The target was the coat protein from Leviviricetes.

Target sequence: MLADPQSVTVNSIAISLPTTTRAVDRSVYTSSDGNSKLSLQHTYAKRIRRVVRWDFRKLAANQFDTTLNQYYSLATYLVFDLPVAGFTAAEVKLQSDGFLAYLAASSYAKITNLLGGET

Starting minibinder sequence: SSAAVAQLEMILDMIKELFESGNGNTAFIYIFVYAAGPESEDDDDDDDDSSSDLALVDKIMDIMFEAGDAAVDGNKSEFDKLEAQAKKLMDKLQ

The two are predicted to dock like this:
Amino acid sequence: MLADPQSVTVNSIAISLPTTTRAVDRSVYTSSDGNSKLSLQHTYAKRIRRVVRWDFRKLAANQFDTTLNQYYSLATYLVFDLPVAGFTAAEVKLQSDGFLAYLAASSYAKITNLLGGET
Amino acid sequence: SSAAVAQLEMILDMIKELFESGNGNTAFIYIFVYAAGPESEDDDDDDDDSSSDLALVDKIMDIMFEAGDAAVDGNKSEFDKLEAQAKKLMDKLQ
């Protein structure tokens, strides 16, 4: 079980996320303004699924009518969709660690380049 | 948006490979990002309208997980049904 509250830092601002749901296989942590949410979910079926989800929403002016505000939402998922056997948790973590470190290197330059349309 | 649908279709194609390889032991690790379109602030229902877009994405993800289970079972009929359902919901996101 993760600590209460959780914290996610975006644009150098730490967002506090107190627990709003606790269940055996699901936890939700929501910011006090309701605009940010961190969710964890486990599903045990023919395969095992482990999901971390980060939700953000903002209120912004409509591009065609600046007196009208609209909500825009962005959801980010990290998904482990695993067979029930064949990979240990340690093996999976090592691959995930390498991938995430690659993406994070050089101040997330690869993410910047990808969002700019580079392949 | 069409970019988000393309990402979901790529994930579905990866899951379909479980059938085509004949090997249900493949692990998938992926990052998926969905940006929902604009919703009016003046909606009388304070129920989060962005949650209906994200509810579609969540449902599509659940159906794709069920399709992976069908692939492990070798159940092509169930997989084809779930694939069609996922694609129908993806059309609603476009």

All structures and binding effects described here were predicted computationally, and none was measured.

## Candidate 1: positions 41 and 42

Two binder replacements, E to L at position 41 and D to N at position 42, left predicted binding essentially unchanged. In this loop, L41 gave up the glutamate's hydrogen bond to target N69, but stayed against that residue and added contact with target L59 and Y71. The gain and loss may have offset each other. Binder position 42 was peripheral in either form. The starting design remained the current lead.

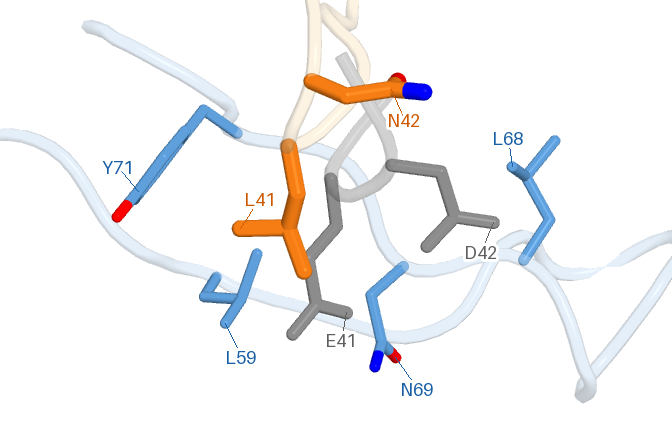
E to L at position 41 and D to N at position 42, with old side chains in gray, new ones in orange, and target L59, L68, N69 and Y71 in blue. Here and below, any dashes link polar atoms that lie close in one sampled model; only those that persist from model to model count as bonds in the text.

## Candidate 2: positions 18, 36, 43 and 46

Predicted affinity rose with L to M at position 18, A to P at 36, D to A at 43 and D to E at 46. In the binder's first helix, M18 lay against target R47 as leucine had, and binder F28 now joined it. P36 stayed beside target S73 but lost the backbone hydrogen bond, as proline has no amide hydrogen. Loop positions 43 and 46 made no lasting contact. No single replacement could be credited, and all four passed into the current lead.

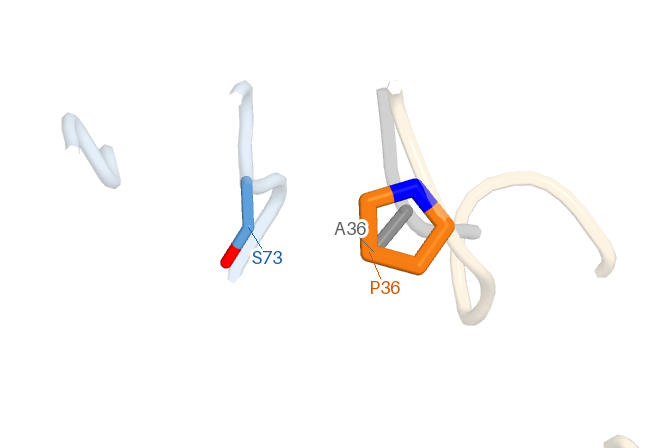
A to P at position 36, with target S73.

## Candidate 3: positions 35, 42 and 73

Combining A to R at position 35, D to E at 42 and D to N at 73 was computed to be unfavorable. Removing the charge at 73, in the binder's second helix, broke a salt bridge to target K46, and binder V72 also lost touch with that lysine. These losses probably outweighed the closer contact between the new loop arginine and target L74. Binder E42 did not engage the target. The candidate was dropped.

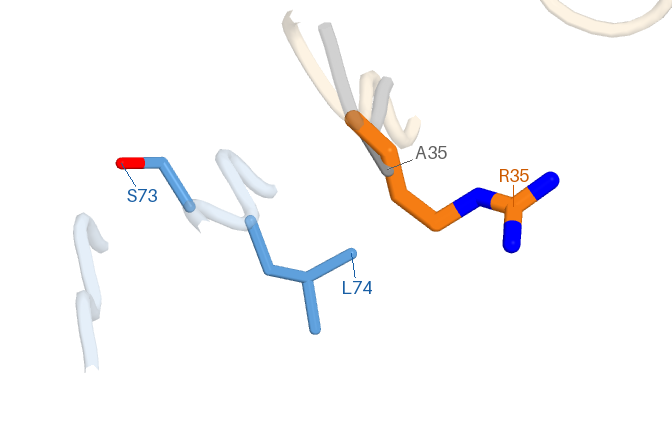
A to R at position 35, with target S73 and L74.

## Candidate 4: positions 31 and 65

With I to L at position 31 and F to P at 65, predicted binding was greatly reduced. Binder F65 had reached from the second helix to target R49, V51 and V79, whereas proline kept only the contacts with R49. Loss of the ring, perhaps with distortion of the helix, was the likely cause, although the strand residue L31 also changed its contacts, settling against target L78. Neither replacement was kept.

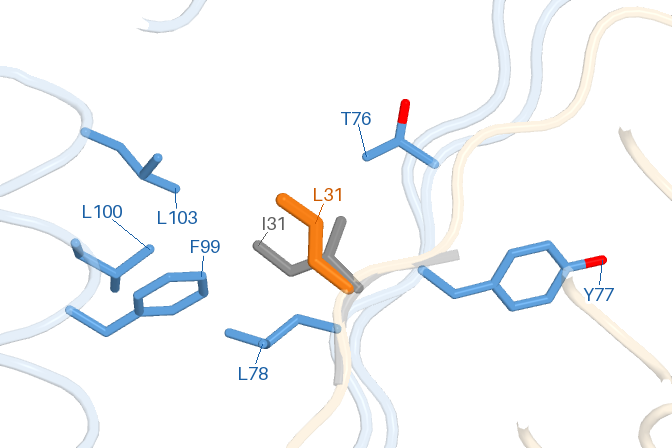
I to L at position 31, with target T76, Y77, L78, F99, L100 and L103.

## Candidate 5: positions 30, 69 and 72

Predicted affinity fell sharply with Y to F at position 30, D to V at 69 and V to E at 72. Binder F30 preserved the strand contacts with target V79. Valine at 69, however, could not reproduce the aspartate's salt bridge to target R49 or its hydrogen bonds to the backbone of target K46 and R47. Binder F28 and F65 lost contacts too. A new salt bridge from E72 to target R47 apparently did not compensate, and the current lead stood.

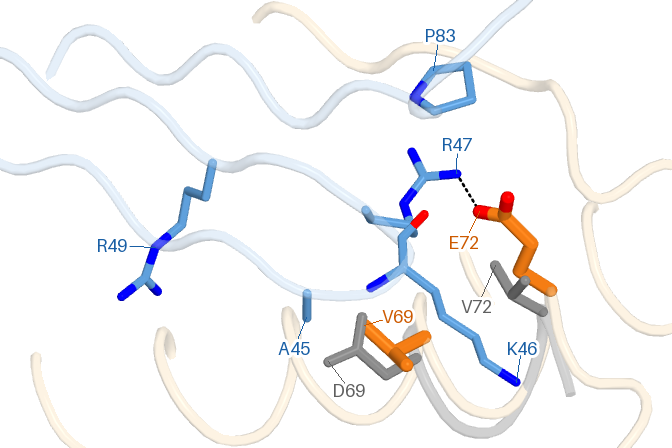
D to V at position 69 and V to E at position 72, with target A45, K46, R47, R49 and P83.

## Candidate 6: positions 17 and 59

The replacements E to Q at position 17 and K to Q at 59 were computed to be roughly neutral. Each removed a charge from a binder helix, at a site with no persistent target contact before or afterward. They were not carried forward.

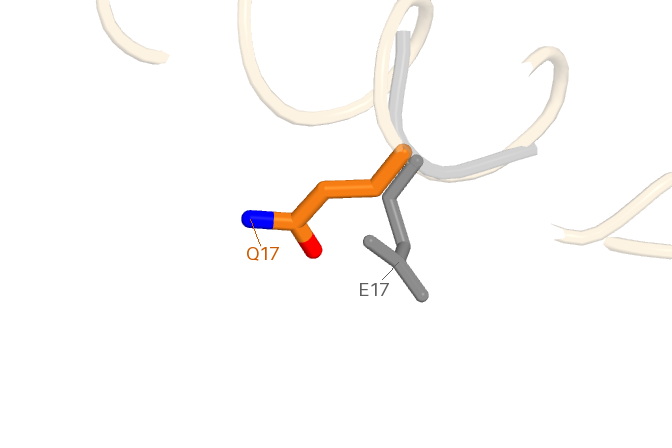
E to Q at position 17, with no target residue near enough to be drawn.

## Candidate 7: positions 27, 30, 32 and 35

Together, A to K at position 27, Y to E at 30, F to Y at 32 and A to R at 35 were predicted to impair binding severely. In the current lead, A27, Y30 and F32 rested against target F87, V79 and Y77, respectively. Adding charge along this largely nonpolar surface may have been disruptive, but the complex could not be modelled reliably, so the new contacts were unknown. The set was discarded.

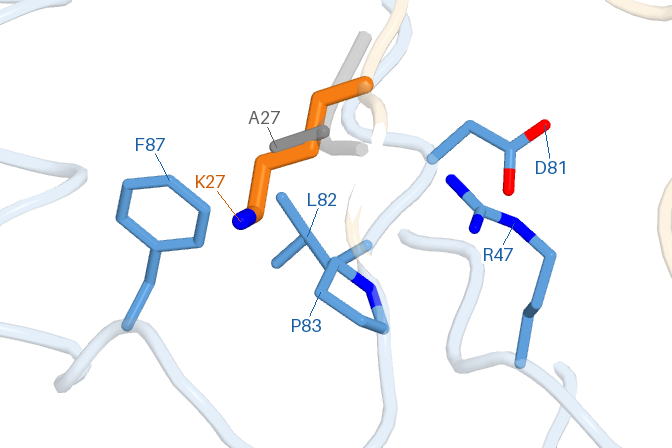
A to K at position 27, overlaid on the current lead's pose, with target R47, D81, L82, P83 and F87.

## Candidate 8: positions 28, 32 and 54

A large fall in predicted affinity followed F to N at position 28, F to I at 32 and L to H at 54. The binder strand kept its backbone pairing with target D81 and Y77, but N28 lost the ring's packing against target R47 and D81. Binder I32 still touched target Y77, and H54 gained a hydrogen bond to target S73. This suggested that the strand's aromatic side chains mattered in addition to its backbone. The current lead was retained.

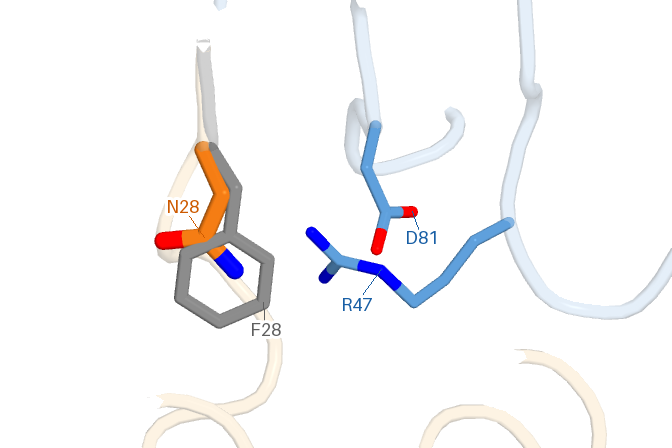
F to N at position 28, with target R47 and D81.

## Candidate 9: positions 36 and 61

Predicted binding was about the same after P to A at position 36 and M to F at 61. Alanine restored the backbone hydrogen bond to target S73 but no longer packed against it. In the binder's second helix, F61 met target Y77 as methionine had. The replacements could have been individually neutral or mutually cancelling, and the pair was not adopted.

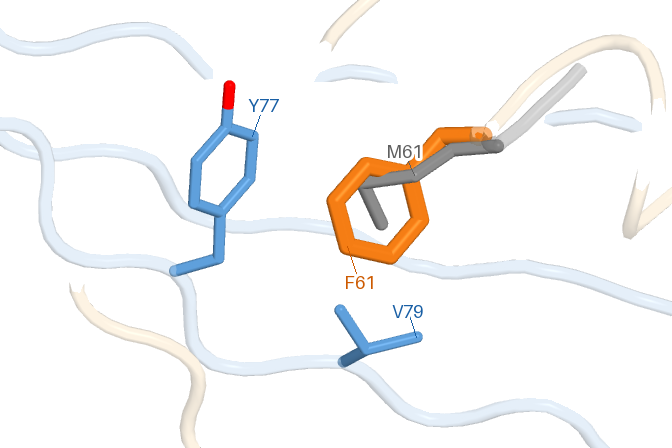
M to F at position 61, with target Y77 and V79.

## Candidate 10: positions 31 and 57

Changing I to Y at position 31 and V to I at 57 reduced predicted binding. Binder I31 had loosely bordered a mostly hydrophobic patch including target L78, F99 and L103, while tyrosine leaned on target T76. Binder I57 moved into closer contact with target Y77, and binder M61 lost its own. The larger side chains may have crowded their neighbors. Both were set aside.

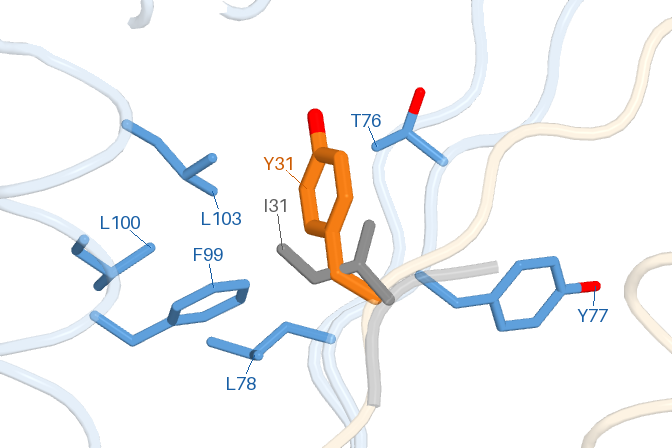
I to Y at position 31, with target T76, Y77, L78, F99, L100 and L103.

## Candidate 11: positions 35, 54, 65 and 73

The combination of A to M at position 35, L to Y at 54, F to K at 65 and D to E at 73 was computed to be unfavorable. Binder M35 and Y54 added contacts within target S73 to A75, though binder V33 and P36 lost theirs with L74 and S73. E73 kept the salt bridge to target K46. K65 lost the ring's contacts with target V51 and V79 and placed a positive charge beside target R49, a plausible source of the penalty. The current lead did not change.

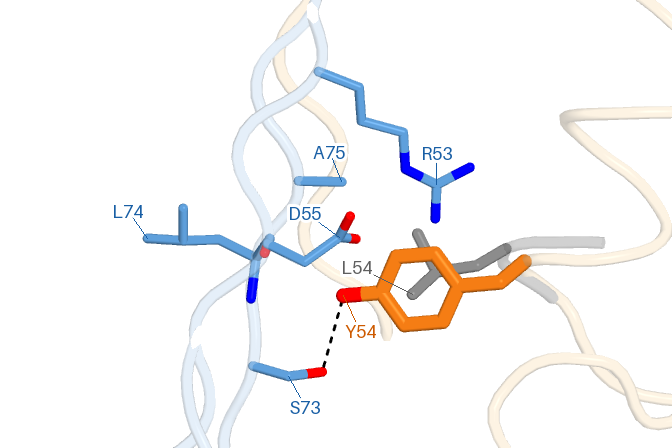
L to Y at position 54, with target R53, D55, S73, L74 and A75.

## Candidate 12: positions 24, 40 and 47

Predicted binding was improved by G to P at position 24, S to P at 40 and D to S at 47, all in binder loops. The contacts explained little: P24 kept the backbone hydrogen bond to target R47, P40 only grazed target Y71, and binder S47 had no stable partner. Because proline restricts the backbone, the loops may have been held nearer their bound shape. This candidate became the current lead.

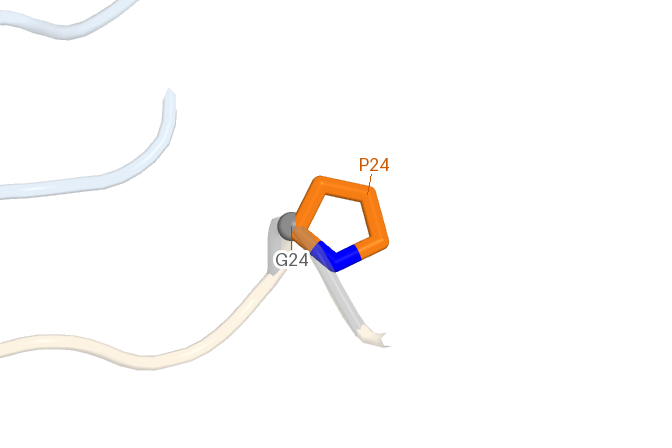
G to P at position 24, with no target residue close enough to be shown.

## Candidate 13: positions 29, 34 and 38

Introducing I to V at position 29, Y to H at 34 and P to K at 38 was predicted to impair binding strongly. On the binder strand, V29 still met target F80 and H34 still paired with target A75. The clearer change was in the loop, where K38 lost the proline's contacts with target Q70 and Y72, and binder E41 no longer nestled against target L59 and N69. P38 may therefore have helped seat this loop. None of the replacements was kept.

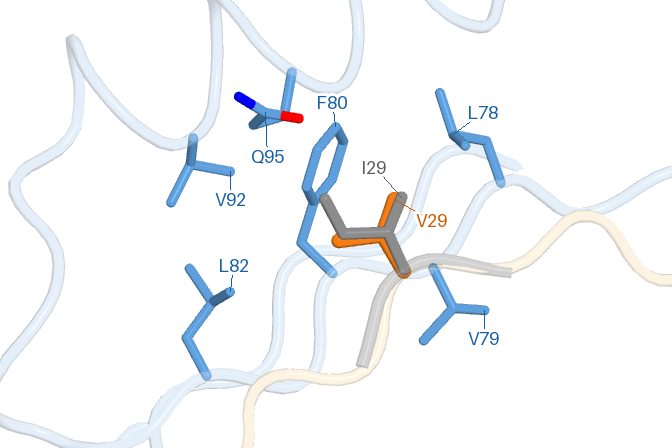
I to V at position 29, with target L78, V79, F80, L82, V92 and Q95.

## Candidate 14: positions 37 and 61

The pair G to P at position 37 and M to F at 61 was computed to be favorable. Binder position 37 remained without a lasting contact, F61 took over the methionine's contact with target Y77, and binder F65 lost touch with target V51. A stiffer loop or aromatic packing could have contributed. Since F61 had brought no net gain alongside A36 in candidate 9, its own effect remained uncertain. Both replacements entered the current lead.

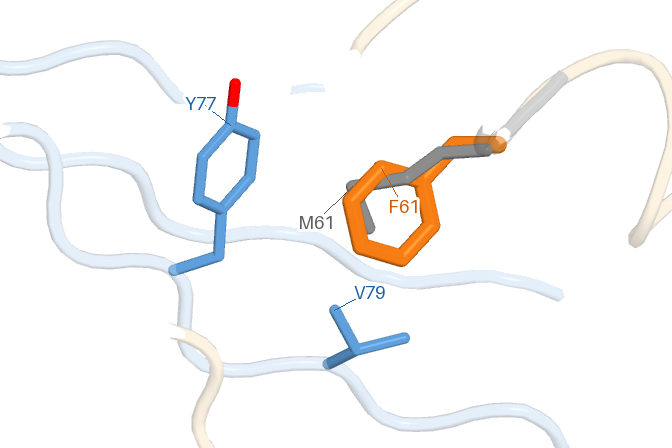
M to F at position 61, with target Y77 and V79.

## Candidate 15: positions 32, 40, 41 and 65

Predicted affinity fell steeply with F to L at position 32, P to I at 40, E to Q at 41 and F to H at 65. Binder L32 still touched target Y77, but without an aromatic ring, while I40 and Q41 added contacts with target L68 and Y71. H65 lost target V79 and turned toward target T43 and R47. The salt bridge to target R49 passed from binder D69 to D62. The added contacts apparently could not make up for those lost, and the candidate was dropped.

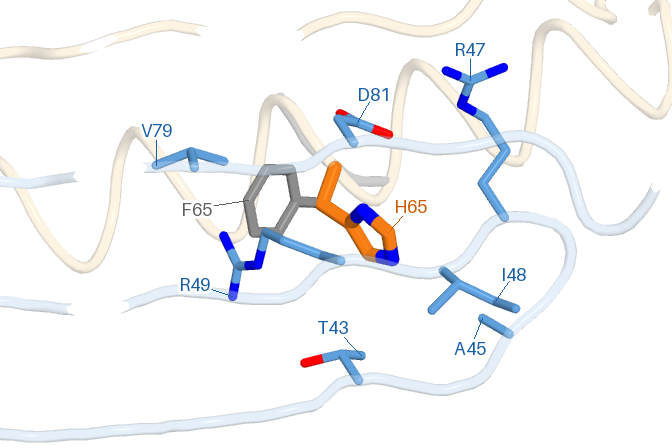
F to H at position 65, with target T43, A45, R47, I48, R49, V79 and D81.

## Candidate 16: positions 39 and 65

With E to L at position 39 and F to H at 65, predicted binding was reduced. Binder L39 preserved the backbone pairing with target Y71. H65 again lost target V79, and target R49 again switched from binder D69 to D62, which pointed to histidine as the cause of that rearrangement. The larger decline in candidate 15 suggested an additional cost from its other replacements. The current lead was kept.

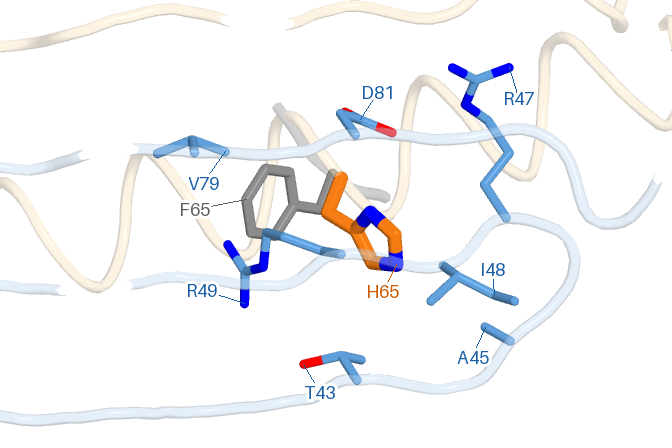
F to H at position 65, among target T43, A45, R47, I48, R49, V79 and D81.

## Candidate 17: positions 28, 32, 34 and 36

The set F to Y at position 28, F to G at 32, Y to R at 34 and P to K at 36 was computed to be highly unfavorable. The original residues had run along target D81, Y77, A75 and S73. Glycine at 32 removed a ring and may have destabilized the binder strand, but no dependable bound arrangement emerged to support that reading. The set was not retained.

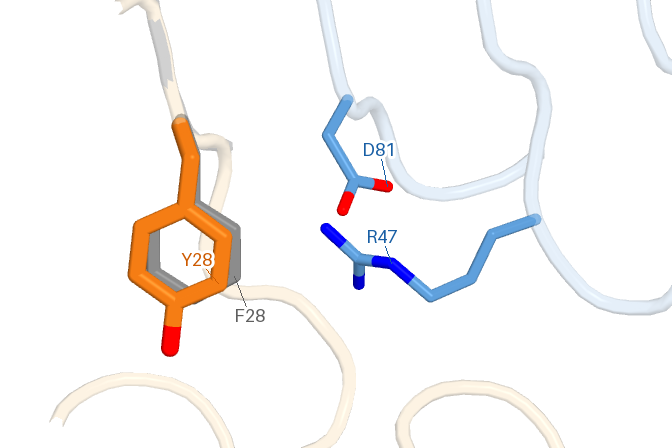
F to Y at position 28, with target R47 and D81.

## Candidate 18: positions 32, 41 and 72

Predicted binding was greatly reduced by F to V at position 32, E to L at 41 and V to E at 72. Binder V32 offered target Y77 a smaller surface. E72 formed a salt bridge with target R47 but lost target K46, while binder F28 and D69 lost contacts in the same target loop. L41 added contact with target Y71 and had been tolerated in candidate 1, making positions 32 and 72 the likelier causes. The current lead stood.

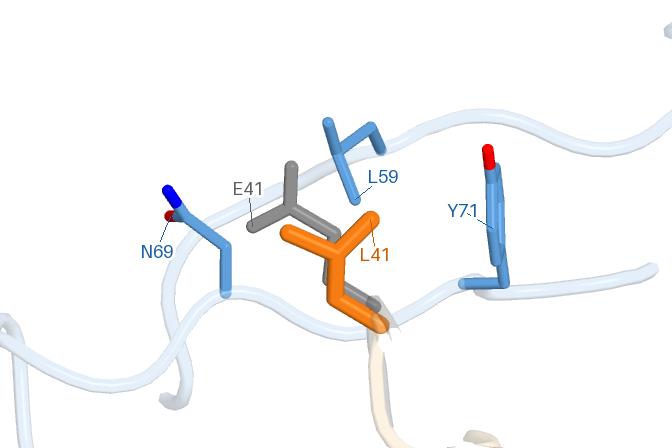
E to L at position 41, with target L59, N69 and Y71.

## Candidate 19: positions 30 and 34

Changing Y to V at position 30 and Y to F at 34 was predicted to impair binding. Both binder residues kept their backbone pairing, but V30 no longer packed against target V79. That loss may have outweighed new contacts from binder I31 to target F99 and from binder F65 to target V51 and D81. Neither replacement was adopted.

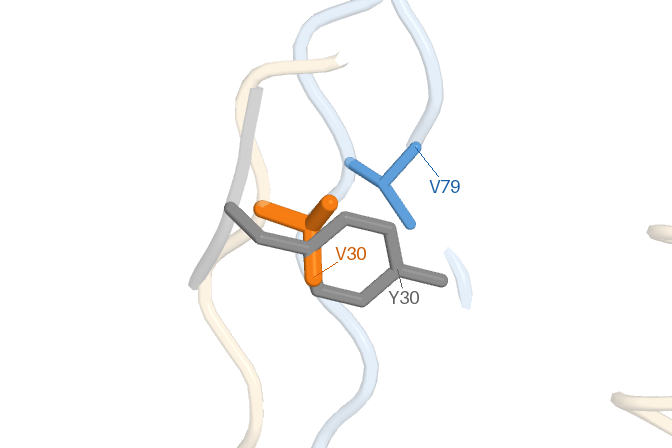
Y to V at position 30, with target V79.

## Final design and target preferences

Candidate 14 was the best design overall, with predicted binding greatly improved over the start. It carried the new residues M18, P24, P36, P37, P40, A43, E46, S47 and F61.

Final sequence: SSAAVAQLEMILDMIKEMFESGNPNTAFIYIFVYAPPPEPEDADDESDDSSSDLALVDKIFDIMFEAGDAAVDGNKSEFDKLEAQAKKLMDKLQ

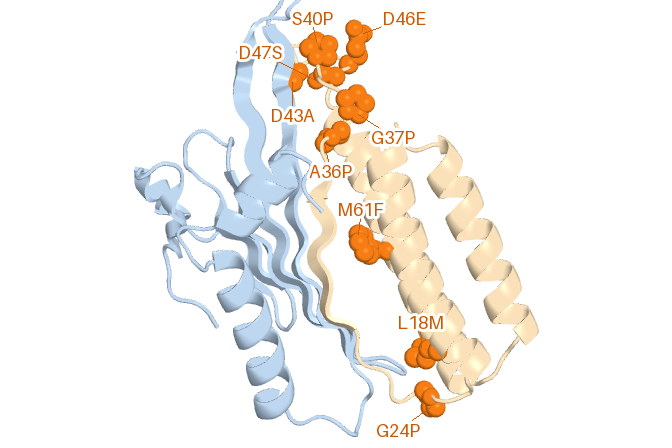
The final complex, with the target in pale blue, the binder in pale orange, and side chains that differ from the start as orange spheres.

The predictions favored a binder strand whose backbone paired with target D81, V79, Y77 and A75 through positions 28, 30, 32 and 34. Aromatic side chains appeared to suit 28, 30 and 32, where they covered target R47 and D81, V79, and Y77, respectively. Between them, nonpolar I29 and V33 met target F80, L74 and T76.

On the binder's second helix, the favored arrangement placed F65 against target R49 and V79, hydrophobic residues at 57 and 61 against target Y77, and V72 beside target K46 and R47. Acidic side chains at 58, 69 and 73 complemented target R53, R49 and K46. In the loops, the models favored keeping P38 against target Q70 and Y72, and every predicted improvement included a new loop proline.

The predictions argued against replacing F32 or F65, shrinking the strand's aromatic residues or giving them a charge, removing the negative charge at 69 or 73, placing glutamate at 72, or putting proline within the contacting helix. Because replacements were always made in groups, these preferences were inferred from combinations and not established one position at a time.